# Changing a minibinder against a Trueperella pyogenes sugar-binding domain

The target is a sugar-binding domain-containing protein from Trueperella pyogenes, possibly a single domain of it. The site is the exposed edge of a β-strand and the helices that flank it. The binder is a 72-residue miniprotein.

Target sequence: MSTKPSAVPIRRKEDPANDHLFREGAMLLAQTLVEGSAVAIGASRIVAQIPAFIGSGFPKDISFVPASGGYAGVDRILNPDHVAQLFADCTHSQSYALAIPLVGLDANVASVLARSKAVDEVLDRAKKAQVFLSGVGSEFSGGAWKWAVLAPEVSETELTELARGGAVSDVSGRFFDGEGRAVVGGFDQRVVGLSLADIRRIPTRIVVTEGRDRSMPLVAALSAGIFNAIVVDRENAATLLAAS

Starting binder: DDDDDDSPKSVDVKLGNIRVLVKLYEDGSEVVVVLATDDDDDDDIKIYGVDDDDDLEELGEKFVKLFRRLLR

A model of the two together, with the target as the first chain:
């Protein structure tokens, strides 16, 4: 049995550089909301850091809705249900929960879970949200990918299919190519959560990004309209400028 | 005095419907915030803010042009 360490080091909550990114994420989120809005939460470690930085002027009467199932066997901060609850607690608002894994054993399991009445109703709320908030996966071929939280869920056959389909990164298990087109196939059928098409229908789509191998995923996601609002660290932003 | 130490230097730059905020913190870290708006003004770059930092303004202009292209 192979036991792998986390693919991305767990960030210390008091790191000032990370705190600034999370604070700016909280401020942008607050700026984009009006009372009564719903926020769909992606499966992302970076988004889980943001509730701690929400200020006193945050809009009231918000609903925080998981946009996908959660990663199994890892820290609860990687579960959109938990993150939605953190946001709701910090803002005295409400949250919803899916209580399902992000990746089903196979396509049939994922289909059955998605058709459950309770799951379907929560995903429908996420599809109709005013804001989608998420990070973006590390570059699929990048050095950090094999240590990504999602990597253990992807079989070698599925890895080959994704590579052949041109996958460069993912949002909550939904892989996309360099043009931001969904890379559908075996793995995608196992994922329970909003599709990239569902995400694009949400009017405000905020990506918060830092860390290794994120510049090219960010370009692809932005160019394809997956996100239209960004909070990004200097290093990834500078890489984007150098490539332009 | 001590209130100024908590605030990052910043530049707020607009080009068409794209607004970019670049913040430079005392520890040297920088954060770039980008938002597409409904406001589709002219093609002139507009700079908002009170910080007098020519390098930060130049960076903001580069980012707003980049993201205007990426976000259409």
């Amino acid at each position: 049995m192979s036991t792998k360490p986390s693919a991305v080091p767990i960030r210390r909550k008091e790191d000032p550089a990370n705190d600034h990114l999370f604070r700016e994420g909280a401020m942008l989120l607050a700026q984009t909301l009006v009372e009564g809005s719903a926020v769909a939460i992606g499966a992302s470690r970076i988004v889980a850091q943001i509730p701690a930085f929400i200020g006193s002027g945050f809009p009231k009467d918000i609903s925080f809705v998981p946009a996908s199932g959660g990663y199994a066997g890892v820290d609860r901060i990687l579960n959109p249900d938990h993150v939605a609850q953190l946001f709701a607690d910090c803002t005295h608002s409400q949250s919803y929960a899916l209580a399902i894994p992000l990746v089903g054993l196979d396509a049939n399991v994922a289909s059955v879970l998605a058709r459950s009445k309770a799951v379907d109703e929560v995903l429908d709320r996420a599809k109709k949200a005013q804001v989608f908030l998420s990070g973006v996966g590390s570059e699929f071929s990048g050095g950090a990918w094999k240590w990504a939280v999602l990597a253990p869920e992807v079989s070698e056959t599925e890895l080959t299919e994704l590579a052949r389909g041109g996958a460069v990164s993912d949002v909550s298990g939904r892989f996309f190519d360099g043009e931001g087109r969904a890379v559908v196939g075996g793995f995608d059928q196992r994922v329970v959560g909003l599709s990239l098409a569902d995400i694009r229908r949400i009017p405000t789509r905020i990506v918060v990004t830092e860390g290794r191998d994120r510049s090219m995923p960010l370009v692809a996601a932005l160019s394809a309209g997956i996100f239209n609002a960004i909070v990004v660290d200097r290093e990834n932003a500078a890489t984007l400028l150098a490539a332009s | 005095d001590d209130d100024d130490d908590d605030s990052p230097k910043s530049v707020d730059v607009k080009l068409g419907n794209i607004r970019v905020l670049v913040k430079l913190y005392e520890d040297g870290s920088e954060v770039v915030v980008v938002l597409a708006t409904d406001d589709d003004d002219d093609d002139d770059i507009k700079i908002y803010g009170v910080d007098d930092d020519d390098d930060l303004e130049e960076l903001g202009e580069k980012f707003v042009k980049l993201f205007r292209r990426l976000l259409r």

All structures and binding effects here are computed, and it would take experiments to confirm them.

The binder's third strand pairs with the target's edge, with binder E30, V32, V34 and A36 making backbone hydrogen bonds to target R234, V232, I230 and N228, respectively. On one side, binder K23, Y25, V31 and V33 meet the target helix bearing H20, L21, E24 and L28. On the other, the binder's helix covers target L222, A237, L240 and L241. This design is the first running best.

## 1. A36L

Binder A36 makes a backbone hydrogen bond to target N228 at the end of the paired strand. With leucine here, the predicted effect is neutral. L36 rests against N228, but the hydrogen bond is gone, so the two effects may cancel. The running best stays.

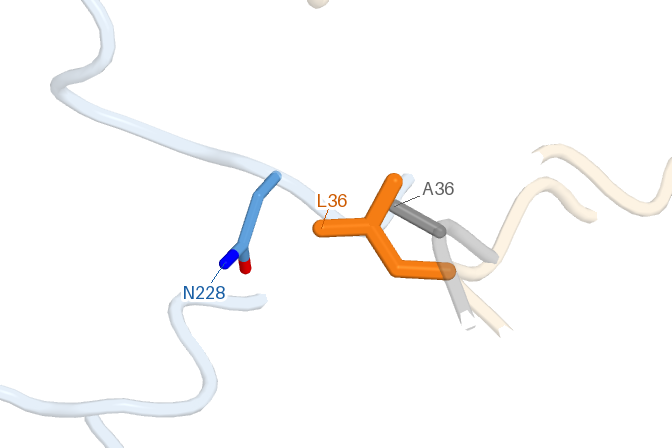
Binder change A36L beside target N228, with the old side chain gray, the new one orange and target residues blue. Throughout, dashed lines are the polar contacts of just the one model drawn; only those that persist from model to model count as bonds in the text.

## 2. L71F and R72G

Binder L71 lies against target L222, while the terminal R72 has no lasting contact with the target. The candidate is computed to be about as favorable as the running best and is not kept. F71 retains L222 and reaches target N228, and G72 stays unengaged. There appears to be room for a ring here, with no evident gain.

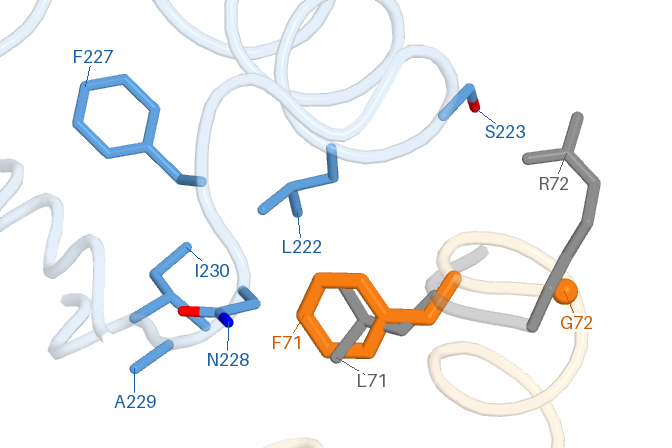
L71F and R72G with target L222, S223 and F227 through I230.

## 3. L71Q

Glutamine replaces binder L71, the neighbor of target L222. This is a poorer predicted binder. Q71 hydrogen-bonds to the L222 backbone and touches target N228, while binder F67 loses target L240 amid other shifts. A long polar side chain may cost more to strip of water than its hydrogen bond repays.

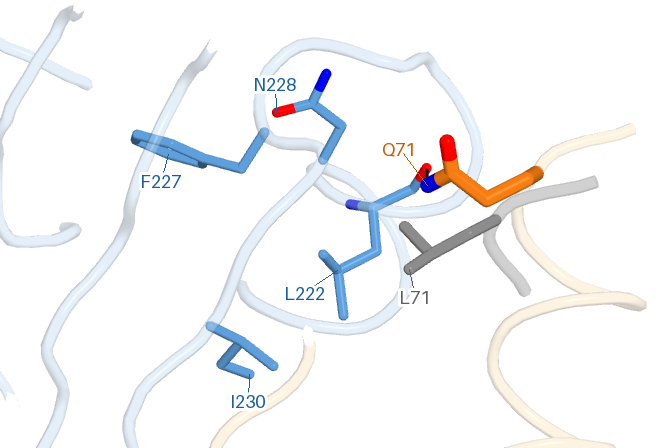
L71Q among target L222, F227, N228 and I230.

## 4. V32W and L70Q

Binder V32 pairs with the backbone of target V232 and contacts both that side chain and target A237. Binder L70 sits against target L222. Together the changes have a strongly negative predicted effect.

W32 keeps the backbone bond and A237 but loses the V232 packing, and Q70 touches L222 and target S223. Binder E30 loses its backbone bond to target R234, and binder L71 leaves L222. The bulky indole may disturb the strand pairing, or glutamine may suit the nonpolar patch poorly; the two cannot be separated.

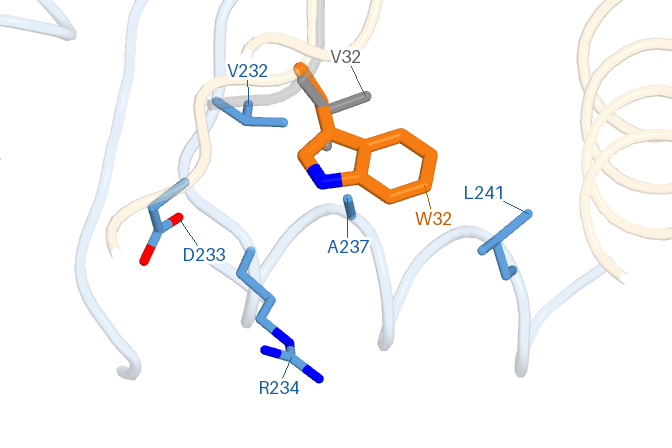
V32W with target V232, D233, R234, A237 and L241.

## 5. E30R

Binder E30 meets target R234 through a backbone hydrogen bond, side-chain packing and a salt bridge. Reversing its charge is computed to be unfavorable. R30 keeps the backbone bond and packing but brings a positive charge close to R234, and binder K62 loses target L241. Repulsion between the arginines is the likely cost.

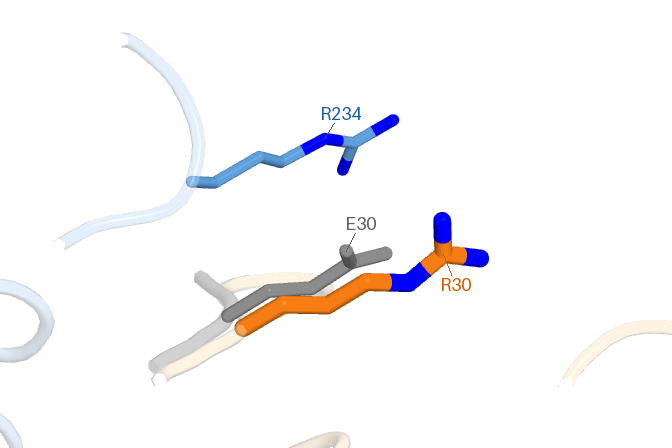
E30R next to target R234.

## 6. F63L

Binder F63 extends from the helix onto target A237 and L241. The predicted binding hardly moves with leucine, and the change is not kept. L63 holds L241 but no longer reaches A237, suggesting that a smaller nonpolar side chain suffices here.

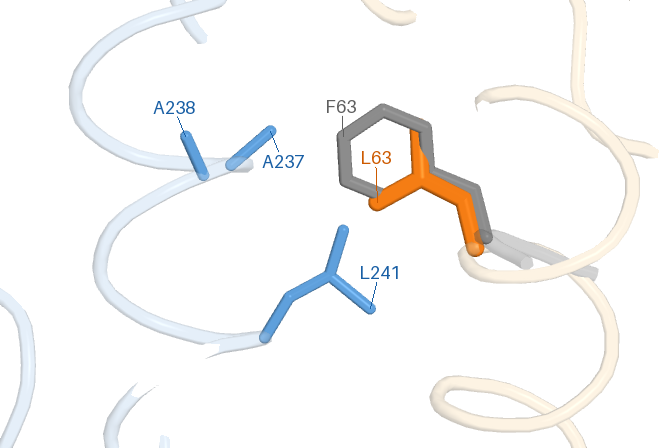
F63L facing target A237, A238 and L241.

## 7. L35Q

Binder L35, on the paired strand, only grazes target T32, N228 and A229. The candidate comes out level with the running best in predicted binding, so L35 stays. Q35 settles against target L28. The position seems peripheral enough to accept a polar group.

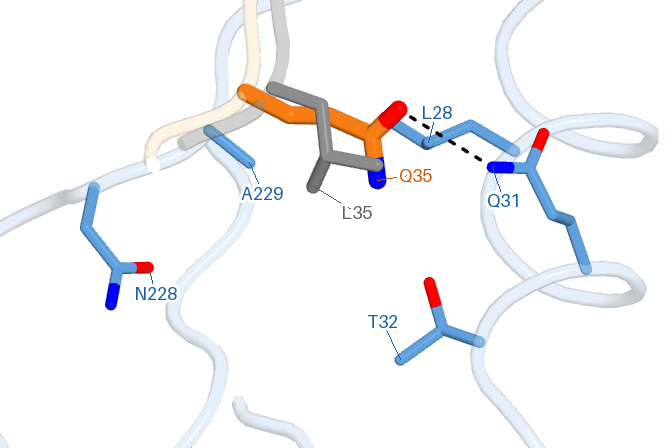
L35Q near target L28, Q31, T32, N228 and A229.

## 8. E30I

Isoleucine replaces binder E30, the salt-bridge partner of target R234. The predicted effect is neutral, and E30 stays. I30 preserves the backbone bond and lies along R234 without any charge pairing. The salt bridge therefore looks dispensable, which supports repulsion as the problem in candidate 5.

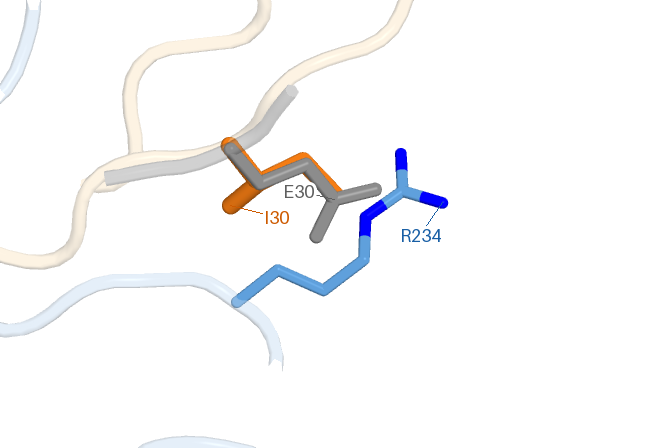
E30I alongside target R234.

## 9. Y25R and F63H

Binder Y25 leans on target H20 and hydrogen-bonds to target E24. On the other flank, binder F63 covers target A237 and L241. This is a far poorer predicted binder, with no reliable bound arrangement from which to read new contacts. Putting more polar groups in place of aromatic packing on both flanks may be too costly, but neither change can be singled out.

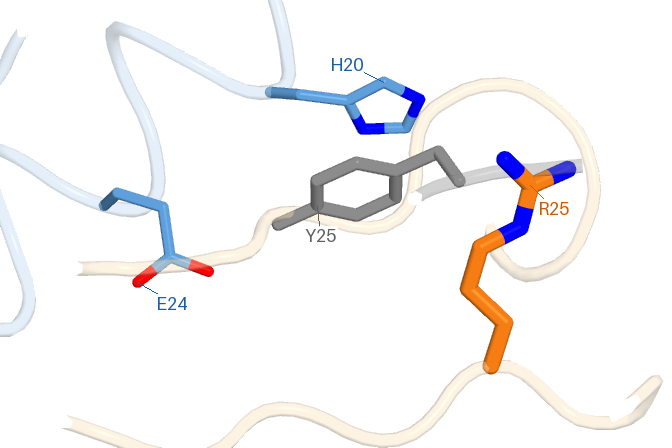
Y25R laid onto the earlier design's pose, with target H20 and E24.

## 10. L35R and L66A

Binder L35 makes only glancing contact with target T32, N228 and A229, while binder L66 lies against target L240 and L241. The pair is computed to be favorable, and both changes enter the running best.

R35 lies across target L28 and A229, and A66 keeps only L241. Binder F67 gains target N228, while binder S29, V32 and K62 lose packing against target A17, V232 and L241, respectively. Arginine's long stem may cover a nonpolar patch while its charge stays in water, and helix-friendly alanine may let the helix settle differently. Neither change is tested alone, so the credit belongs to the pair.

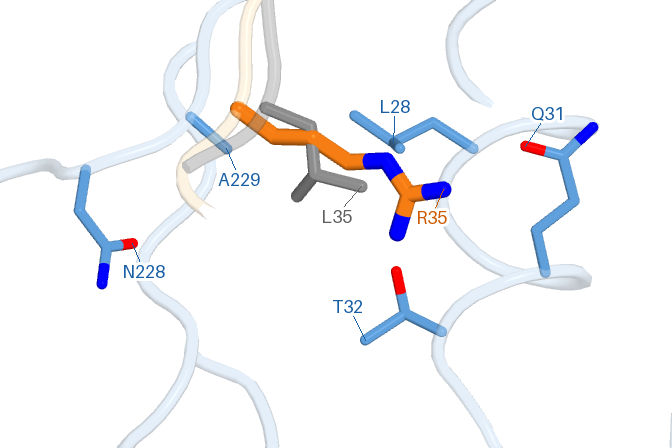
L35R with target L28, Q31, T32, N228 and A229.

## 11. V31A and L70K

Binder V31 nestles among target H20, L21 and E24, and binder L70 contacts target L222. The predicted effect is strongly negative.

A31 reaches only E24, and K70 merely skims target L222, S223 and S244. Binder G28 loses a backbone hydrogen bond to target R234, and binder A66 and F67 lose target L241 and N228. Both changes remove nonpolar packing, and either could be responsible.

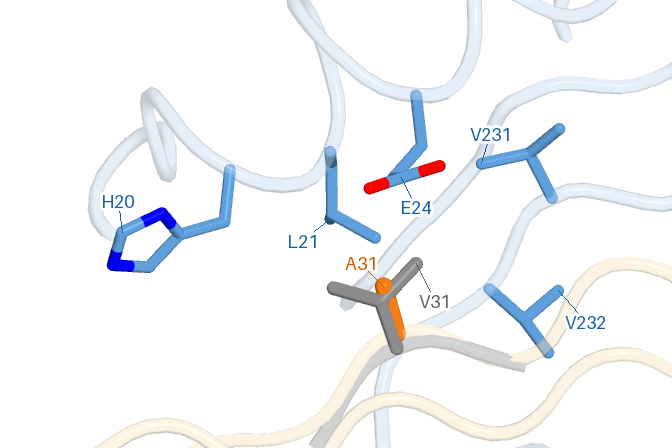
V31A with target H20, L21, E24, V231 and V232.

## 12. L59P and F67N

In the binder's helix, L59 just brushes target L241, while F67 contacts target L222, N228 and I230. The candidate is computed to be highly unfavorable, and its placement on the target is too uncertain to describe. Proline can break a helix, and asparagine offers little to a nonpolar surface, so the fold, the interface or both may suffer.

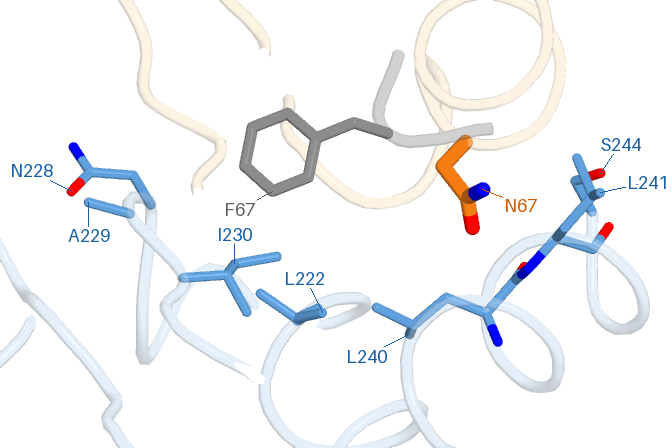
F67N with target L222, N228, A229, I230, L240, L241 and S244.

## 13. S29M and E30Y

Binder S29 lightly touches target H20, and binder E30 is salt-bridged to target R234. The result is a poorer predicted binder. M29 finds no stable partner, while Y30 keeps the backbone bond and packing with R234 but has no salt bridge. Since isoleucine gives up that bridge without penalty, exposed methionine or the bulk of tyrosine is a likelier cause.

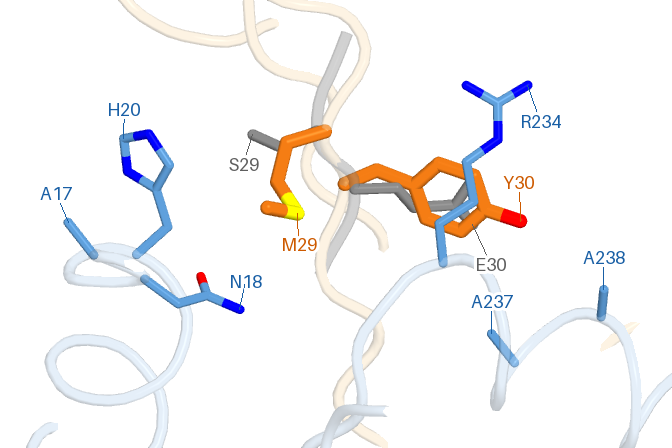
S29M and E30Y near target A17, N18, H20, R234, A237 and A238.

## 14. L71T

In the running best, binder L71 has only faint contact with target L222 and F227. Threonine has a positive predicted effect and is carried forward.

T71 itself still only grazes L222, but binder L70 gains a backbone hydrogen bond with target S223, and binder S29 regains target A17. A short side chain may let the helix end seat better. That would fit the lack of gain from the larger phenylalanine and glutamine, although those were tried on the starting design.

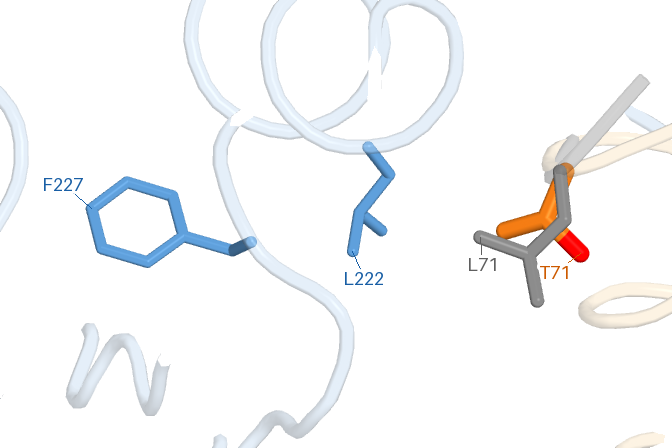
L71T beside target L222 and F227.

## 15. D44K

Binder D44, on the fourth strand, has no persistent contact with the target. The switch to lysine is computed to be unfavorable. K44 makes no lasting contact either. Elsewhere, binder R35 loses target A229, binder F67 trades target N228 for L222 and I230, and binder Y25 hydrogen-bonds to target E24. These shifts do not clearly explain the result.

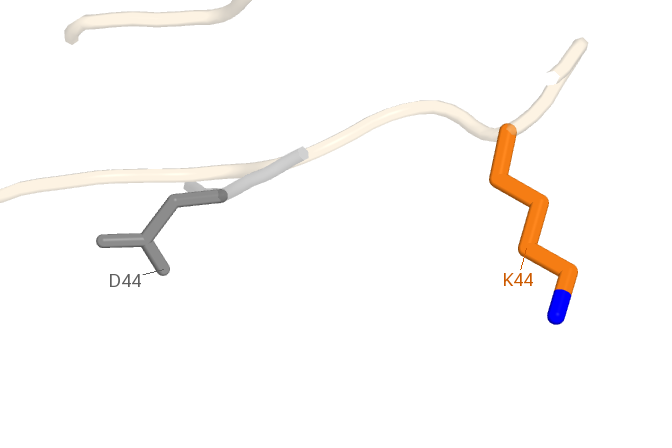
D44K with the old binder laid onto the new pose and no target residue close enough to draw.

## 16. E30L and V34A

Binder E30 and V34 make backbone bonds and side-chain contacts with target R234 and I230, respectively, and E30 adds its salt bridge. Predicted binding is essentially unchanged, and neither change is kept.

L30 and A34 preserve the backbone bonds and packing. Binder F63 gains target I230 and L240, perhaps compensating for the smaller alanine, while binder L70 loses its bond to target S223. The salt bridge again appears optional.

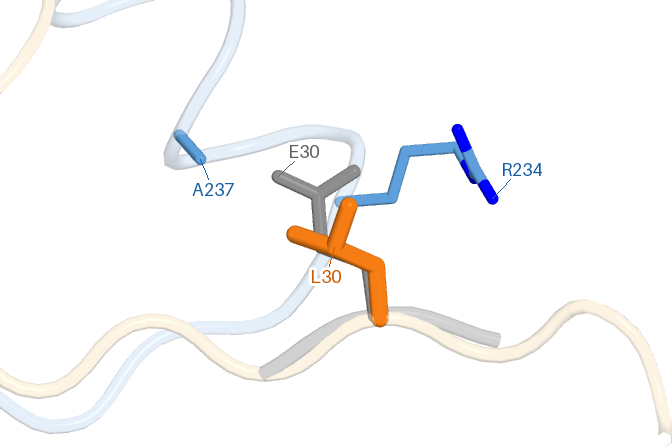
E30L with target R234 and A237.

## 17. R35Y

Binder R35 lies over target L28 and A229. Tyrosine is computed to be neither better nor worse, so R35 stays. Y35 keeps both contacts and adds a hydrogen bond to target Q31. This suggests that the position does not depend on a positive charge.

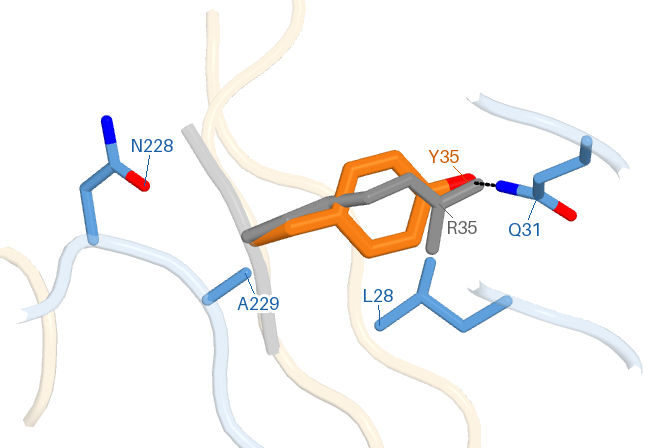
R35Y with target L28, Q31, N228 and A229.

## The final design and what the target wants

The best design is candidate 14, which carries L35R, L66A and L71T. It is a better predicted binder than the start, with a confidently modelled interface.

Final binder: DDDDDDSPKSVDVKLGNIRVLVKLYEDGSEVVVVRATDDDDDDDIKIYGVDDDDDLEELGEKFVKAFRRLTR

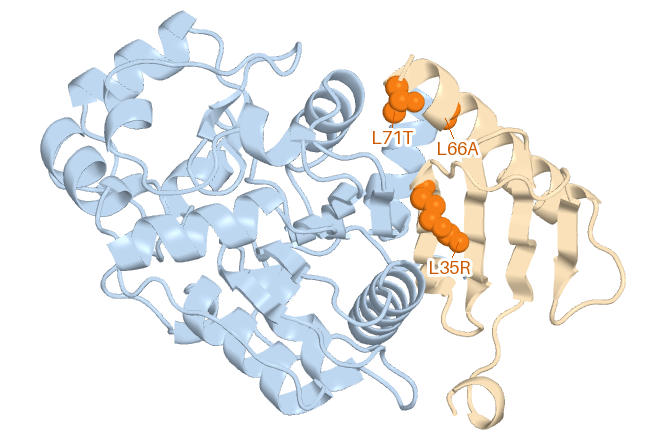
The final complex, with the target pale blue, the binder pale orange and side chains that differ from the start as orange spheres.

The predictions favor a strand paired with the target's edge, using the backbone of binder positions 30, 32 and 34 against target R234, V232 and I230. Compact nonpolar side chains suit 32 and 34. Position 30 accepts glutamate, isoleucine or leucine, but a positive charge beside R234 is disfavored.

Against the target's H20–L28 helix, the favored design keeps binder Y25, V31 and V33, with binder K23 salt-bridged to target E24. At binder position 35, arginine and tyrosine serve about equally over target L28 and A229.

On the other flank, the predictions favor phenylalanine or leucine at binder 63, facing target L241, with F67 and L70 retained. Small residues fit at 66 and 71, where the final design has alanine and threonine.

Glutamine at 71 and lysine at 44 are each disfavored. The largest predicted losses involve polar replacements at 25, 63, 67 or 70, alanine at 31, tryptophan at 32 and proline at 59. All of these come in pairs, so they are best avoided without assuming that each is harmful alone.